Target, a WD40/YVTN/BNR-like repeat-containing protein from Actinomycetes (possibly a single domain of it): MSDPVDGKFRILSTSNGGRSWSVLPSVGMPDTTGEGAFAASGDCLVTAGRSAFIITGGAQSRVLRSDDRGRTWTTAASAIPAGDAAGGFALAFADPRHGIVVGGDFADPTDNTDAAAYTRDGGRTWTGGIDLTHVGEDVAFVGGGHRVAIATGTYRGSSGTSLTRDGGRTWQRLSDQGFHAVKCVPGGTCWGAGATGQVGVLRIR

Starting nanobody (VHH): EVQLVESGGGLVQAGGSLRLSCVASGIISIGYPMAWYRQPPGNERDWVATIYPFATKYADSVKGRFTVSRDNAKNTLYLQMNSLEPEDTATYYCWDEYYDIWGQGTLVTVSS

A model of the two together, with the target as the first chain:
């Protein structure tokens, strides 16, 4: 996926293991003028089952969902405040119905009001109004369920890592150490990649 | 280590154009805010423009004449300067907000 061209995201597809790529037709892509996807963590586009999801920021912050391998997309408000440097930055889905979005505002990175939202209906609606204590650059579910996840971020005076055990409804700050990206493996081990090549390991039971 | 190197400065007549480049090296997330500043001779460093993840903002004195763009594949920030005026004479610096680092600067001189 790339930044919008003529007001629409371009979706690249491969069917041969990445040996060649083609751009899918844009007719099924909604207008995204003034929106973008934050590329730094790599989790602005994710999949769950047969579904794909994109989180945006800018003029609006929305979650785009496709159930047909990127040919057509539906939209829902992400419940993350939007702006020039603001919106959803990353999302994760534990399964096709349960997901979390995190974000913030790089122009005001110490204000993390409304920086998280969750869905229980596959991204058709999002419940927001959930604060973090750091910028939300990335999020990952822990283990095989949809209740436990890690959110992390670090940017100019805003840094930390937080845990939810209730599917994104509430968050507990675990550490002042923030990362740009987080991945979790089965068994509850999570790995963070940080600003100066730092690598962190966290085990969740 | 992240390093920033500006280039493309030089002497130009009033009304002319220049394009400055800022090449970043090291591991950088290109999605973070970056900015152009300038320091006129004998003066303080002034903000010129900032590229944000979802928008670009300009100082009033350069709106409509200067354009910032980014080439992620080349890890390069650009400043296209058109309709240059003698008051645009300055050393131009790029700034990476995430690492809080500056380039060495490139001198632009606009003659009457």
């Amino acid at each position: 996926m790339s930044d919008p061209v003529d007001g629409k995201f371009r979706i690249l597809s491969t069917s041969n293991g990445g040996r060649s790529w083609s751009v899918l037709p844009s007719v099924g892509m909604p207008d995204t003028t003034g929106e973008g996807a934050f590329a730094a963590s790599g989790d602005c586009l994710v999949t769950a089952g047969r579904s794909a999801f994109i989180i945006t920021g800018g003029a609006q912050s929305r979650v785009l969902r496709s159930d047909d391998r990127g040919r057509t997309w539906t939209t829902a408000a992400s419940a993350i405040p939007a702006g020039d440097a603001a919106g959803g930055f990353a999302l994760a889905f534990a399964d096709p119905r349960h997901g979390i979005v995190v974000g913030g505002d790089f122009a005001d990175p110490t204000d993390n009001t409304d920086a998280a939202a969750y869905t229980r209906d596959g991204g058709r609606t999002w419940t927001g109004g959930i604060d973090l204590t750091h910028v939300g650059e990335d999020v990952a579910f822990v283990g095989g369920g949809h209740r436990v996840a890690i959110a992390t971020g670090t940017y100019r005076g805003s840094s930390g890592t937080s845990l939810t055990r209730d599917g994104g409804r509430t968050w507990q700050r675990l550490s002042d150490q923030g990362f740009h990206a987080v991945k979790c493996v089965p068994g509850g081990t999570c790995w963070g990649a940080g600003a100066t090549g730092q690598v962190g390991v966290l085990r969740i039971r | 280590e992240v390093q920033l190197v500006e280039s493309g400065g030089g002497l130009v007549q009033a009304g002319g154009s220049l394009r400055l480049s800022c090449v970043a090296s090291g591991i950088i997330s290109i999605g973070y805010p970056m900015a152009w500043y300038r320091q006129p001779p004998g003066n303080e460093r002034d903000w010129v423009a900032t590229i944000y993840p979802f928008a670009t903002k300009y100082a009033d004195s350069v709106k409509g004449r200067f354009t910032v763009s980014r080439d992620n594949a080349k890890n390069t920030l650009y400043l296209q300067m058109n309709s240059l005026e003698p008051e645009d004479t300055a050393t131009y610096y790029c700034w990476d907000e995430y690492y809080d680092i500056w380039g060495q600067g490139t001198l632009v001189t606009v003659s009457s």

The site combined an aromatic patch on the target (Phe38, Phe106, Tyr155, His180), glycine- and alanine-rich stretches, and the charged residues Asp84, Glu137 and Arg156. The binder's CDR1 lay on the aromatic patch, CDR2 around target Asp84, and CDR3 beside target Tyr155 and Arg156. Residues are numbered sequentially along each chain, not by an antibody scheme. All structures were modeled, and the effects on binding are predictions without experimental testing.

In round 1, P33L in CDR1 left predicted binding about the same, and the starting sequence remained the working design. Binder Pro33 had rested against target Phe106 and Tyr155, whereas leucine reached only Phe106, and binder Tyr52 lost contact with target Ala85. The larger side chain found no new partner.

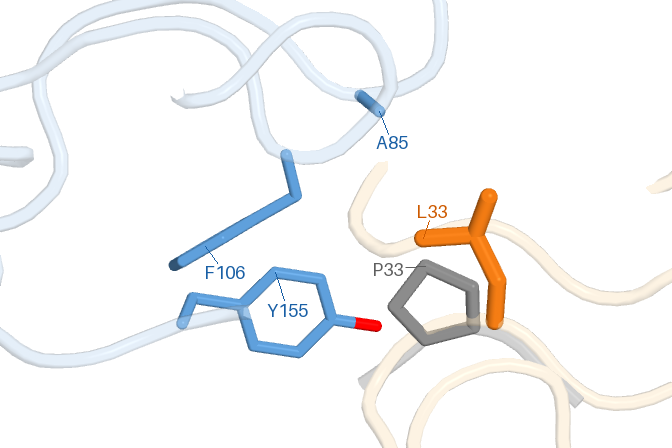
P33L near target Ala85, Phe106 and Tyr155, with the old side chain in gray, the new one in orange and target residues in blue. Only one of the repeated predictions is pictured each time, with dashes for its possible hydrogen bonds; the text goes by what most predictions agree on, which may be fewer bonds.

Round 2 tested Y98W in CDR3, which performed comparably in silico and was not kept. Tryptophan preserved the tyrosine's contact with target Tyr155 but exchanged His180 and Ala195 for Arg156. Binder Glu97 also lost its backbone hydrogen bond to that arginine, so gains and losses may have canceled.

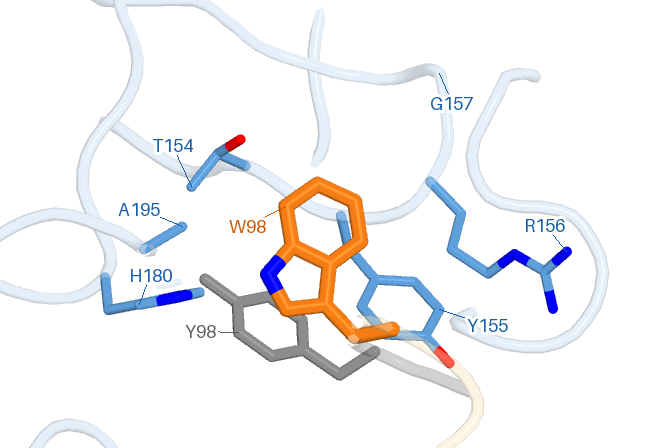
Y98W beside target Tyr155, Arg156, His180 and Ala195.

Round 3 combined F54Y and K57Y in CDR2, giving a far poorer predicted binder that was discarded. Binder Phe54 had nestled among target Gly36–Phe38, Gly57, Gly58, Asp84–Ala86 and Phe89, while binder Lys57 formed a salt bridge with Asp84. The variant could not be placed reliably. An extra hydroxyl might crowd this pocket, and tyrosine cannot supply lysine's charge, but the two effects were not separated.

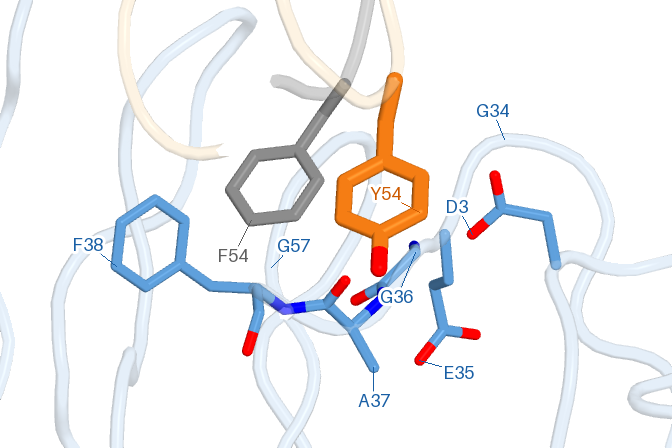
F54Y, laid onto the earlier design's pose, near target Gly36, Ala37, Phe38 and Gly57.

The round 4 swap, Y52R, underperformed by a wide margin in silico and was dropped. The ring of binder Tyr52 had lain against target Asp84 and Ala85. Arginine could in principle pair with the aspartate, but no dependable binding mode emerged, suggesting that complementary charge could not replace the tyrosine.

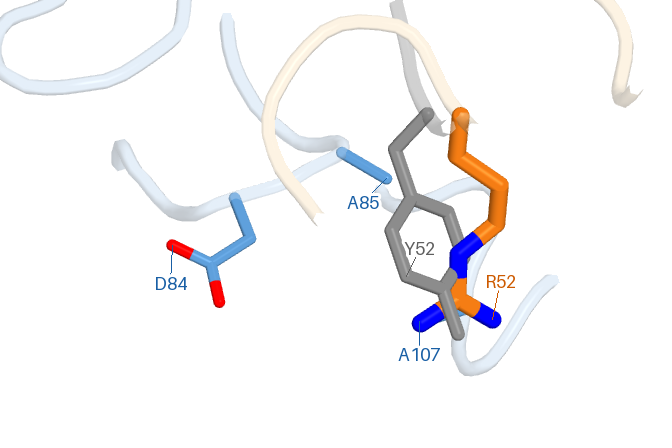
Y52R near target Asp84, Ala85 and Ala107.

In round 5, P33I produced a better predicted binder and became the working design. Isoleucine kept the contact with target Phe106 and reached Ala107 in place of Tyr155. The gain came although binder Tyr52 no longer touched target Ala85, nor binder Tyr98 target His180. Branching close to the backbone may have fitted this nonpolar surface better than leucine's shape had.

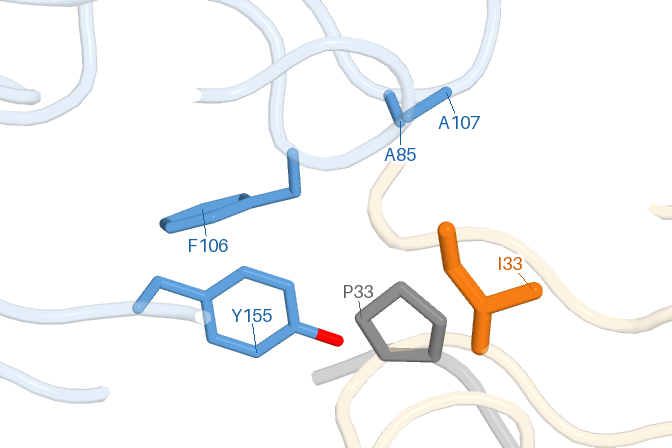
P33I among target Ala85, Phe106, Ala107 and Tyr155.

Round 6 introduced I33T, which made no clear difference in silico, so isoleucine stayed. The smaller, more polar threonine left target Phe106 and Ala107 and only grazed Tyr155. New contacts elsewhere may have compensated: binder Ile27 met target Thr196, and binder Tyr99 formed a hydrogen bond to the backbone of target Ala195.

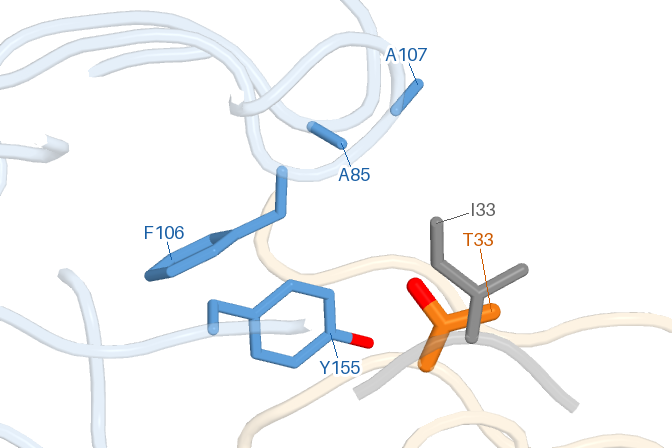
I33T near target Phe106, Ala107 and Tyr155.

With P53H in round 7, the design became a much poorer predicted binder, and the swap was rejected. Binder Pro53 had sat against target Ala85, and the histidine variant's position was uncertain. Proline restricts the backbone and may have held the neighboring Phe54 in its pocket, a job a bulkier, polar residue might not do.

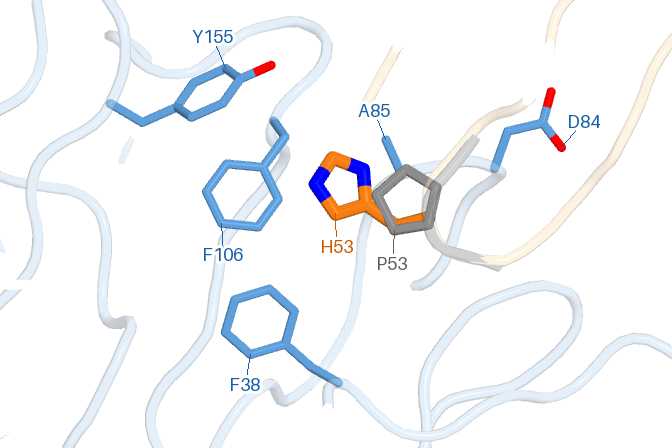
P53H near target Asp84, Ala85 and Phe106.

Y52D, in round 8, underperformed heavily in silico and was set aside. Binder Tyr52 had been touching target Asp84, and the variant yielded no trustworthy complex. Losing the tyrosine and bringing a negative charge next to another could both have contributed.

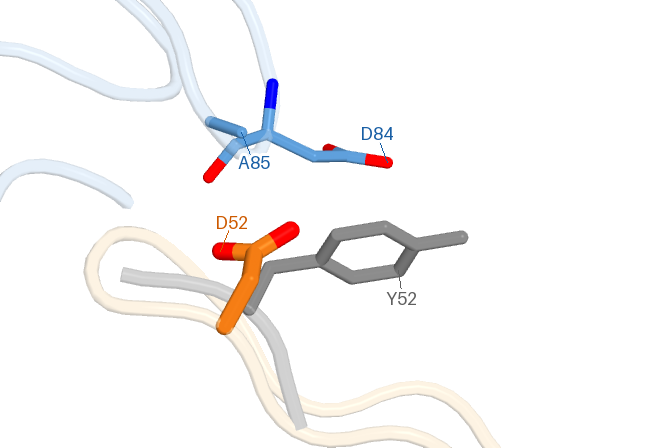
Y52D, laid onto the earlier design's pose, beside target Asp84 and Ala85.

Round 9 tested E97H in CDR3, which outperformed the working design in silico and replaced it. Binder Glu97 had made a hydrogen bond to target Tyr155 and a salt bridge with Arg156. Histidine gave up the salt bridge but packed against and hydrogen-bonded to both residues, including a backbone hydrogen bond with Arg156. Binder Ile27 also gained target Thr196, and binder Ile33 gained target Ala85. A ring offering both flat surface and polar atoms apparently suited this spot better than a carboxylate.

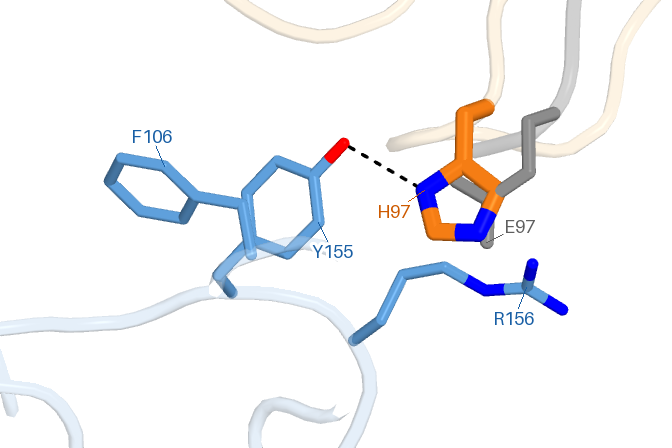
E97H beside target Phe106, Tyr155 and Arg156.

In round 10, Y98N and D100T together gave a better predicted binder, and both were carried forward. Binder Tyr98 had contacted target Tyr155 and His180; asparagine kept Tyr155 and added a hydrogen bond to the backbone of Arg156. Binder Asp100 had only brushed that arginine, whereas threonine hydrogen-bonded to it. Either new bond could have helped, and this round did not distinguish them.

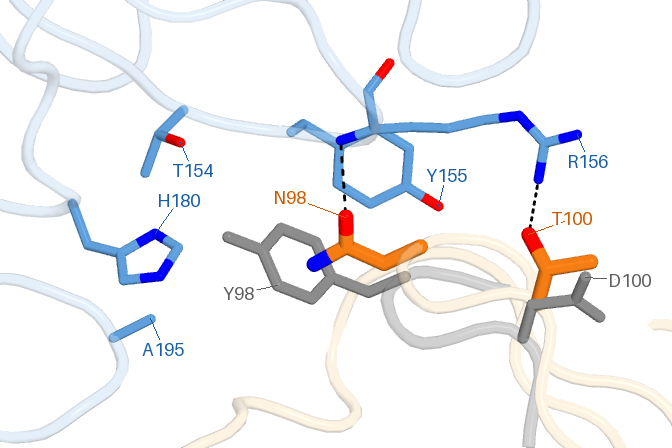
Y98N and D100T near target Tyr155, Arg156 and His180.

Round 11 brought Y32S in CDR1, which underperformed severely in silico and was not adopted. Binder Tyr32 had packed against target Phe38, Phe106, Glu137 and Tyr155 and formed hydrogen bonds to Glu137 and His180. Serine, evidently too short to deliver its hydroxyl to those partners, made only a glancing contact with Tyr155. A new backbone hydrogen bond from binder Ile33 to target Tyr155 did not make up the loss.

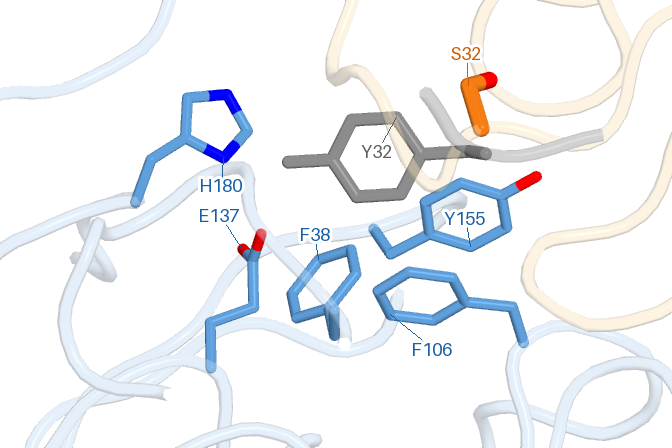
Y32S among target Phe38, Phe106, Glu137, Tyr155 and His180.

The round 12 reversion, N98Y, was a poorer predicted binder, so asparagine remained. Tyrosine still touched target Tyr155 but lacked the hydrogen bond to the Arg156 backbone. Because binder Thr100 was unchanged, this showed that Asn98 contributed in its own right, probably through that bond. The separate value of Thr100 stayed unknown.

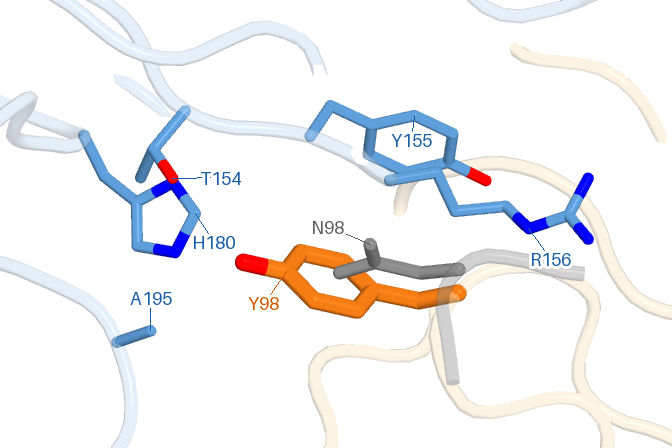
N98Y near target Tyr155, Arg156 and His180.

In round 13, Y32A fell far behind the working design in silico and was discarded. Alanine still contacted target Phe106 and Tyr155, but Phe38 and both hydrogen bonds, to Glu137 and His180, were lost. A methyl group seemed unable to span the patch as tyrosine had.

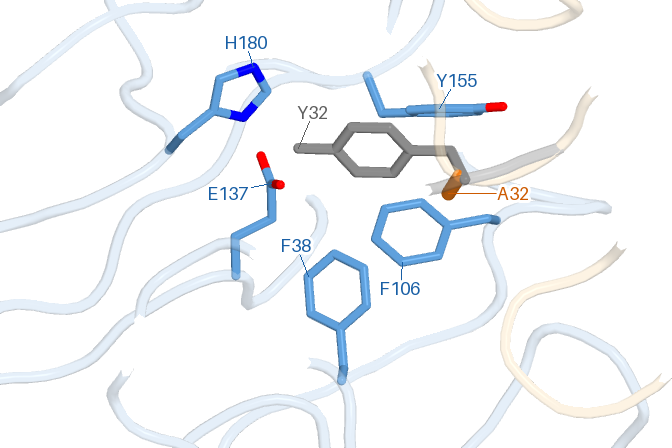
Y32A among target Phe38, Phe106, Glu137, Tyr155 and His180.

Round 14 tested Y52F, a much poorer predicted binder that was not retained. Phenylalanine lay against target Ala85, Phe106 and Tyr155 instead of Asp84. The hydroxyl may have helped keep the ring by the aspartate, although no hydrogen bond was seen there, and the contacts did not account for so large a drop.

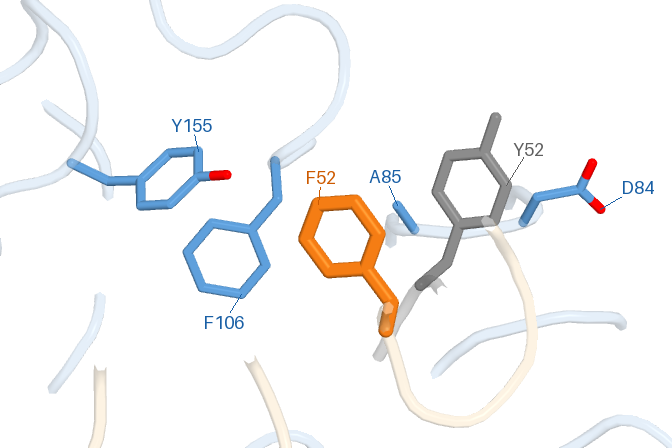
Y52F near target Asp84, Ala85, Phe106 and Tyr155.

Pairing Y32I with N98F in round 15 caused the design to underperform greatly in silico, and neither was kept. Binder Ile32 retained target Phe38, Phe106 and Tyr155 but could not hydrogen-bond to Glu137 or His180. Binder Phe98 kept target Tyr155 without the bond to the Arg156 backbone, and binder Ile33 lost target Ala85. Nonpolar contact seemed a poor substitute for hydrogen bonds, though each swap's share was unresolved.

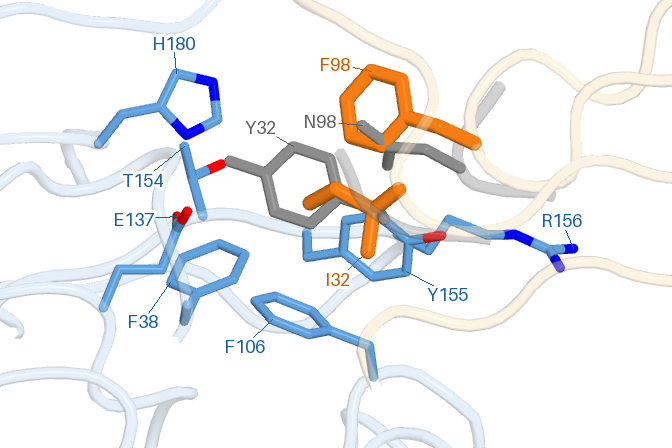
Y32I and N98F near target Phe38, Phe106, Glu137, Tyr155, Arg156 and His180.

Round 16 repeated I33T, which now gave a far poorer predicted binder and was rejected. Binder Ile33 had by then been covering target Ala85, Phe106 and Ala107, while threonine again only skimmed Tyr155. Unlike in round 6, no new contacts appeared elsewhere, which may explain why the same swap was costly in this background.

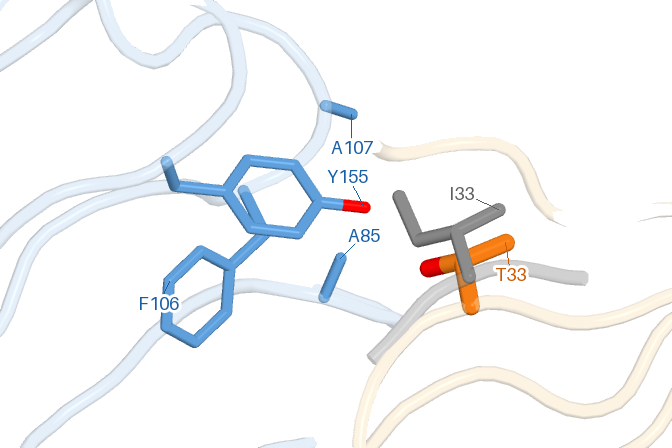
I33T beside target Ala85, Phe106, Ala107 and Tyr155.

The best design overall came from round 10 and carried P33I, E97H, Y98N and D100T. It was a far better predicted binder than the starting nanobody, with a confidently modeled interface.

Final sequence: EVQLVESGGGLVQAGGSLRLSCVASGIISIGYIMAWYRQPPGNERDWVATIYPFATKYADSVKGRFTVSRDNAKNTLYLQMNSLEPEDTATYYCWDHNYTIWGQGTLVTVSS

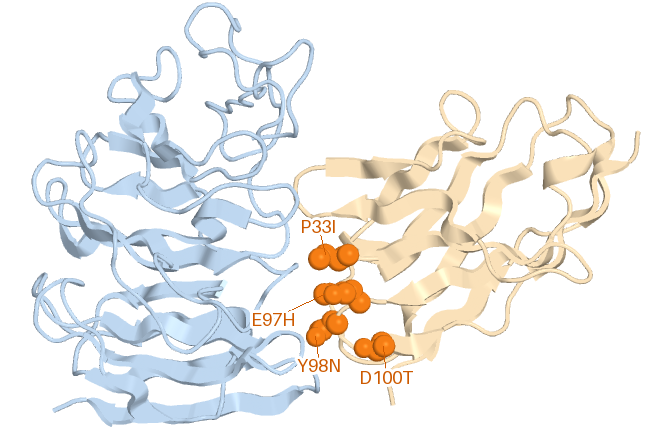
The final complex, with the target in pale blue, the binder in pale orange and side chains that differ from the start as orange spheres.

For this target, the predictions favored tyrosine at binder position 32, spanning the aromatic patch and hydrogen-bonding to target Glu137 and His180, and a branched, nonpolar isoleucine at 33 against target Ala85, Phe106 and Ala107. In CDR2 they favored keeping Tyr52 and Pro53 by target Asp84 and Ala85, along with the pocket-filling Phe54 and salt-bridging Lys57, although those two were only changed together. In CDR3 they favored neutral hydrogen-bonding side chains around target Tyr155 and Arg156: histidine at 97, asparagine at 98 and, less certainly, threonine at 100. They argued against small or purely nonpolar residues at 32, threonine at 33 in the final background, charge or loss of the hydroxyl at 52, histidine at 53, and an aromatic ring in place of Asn98.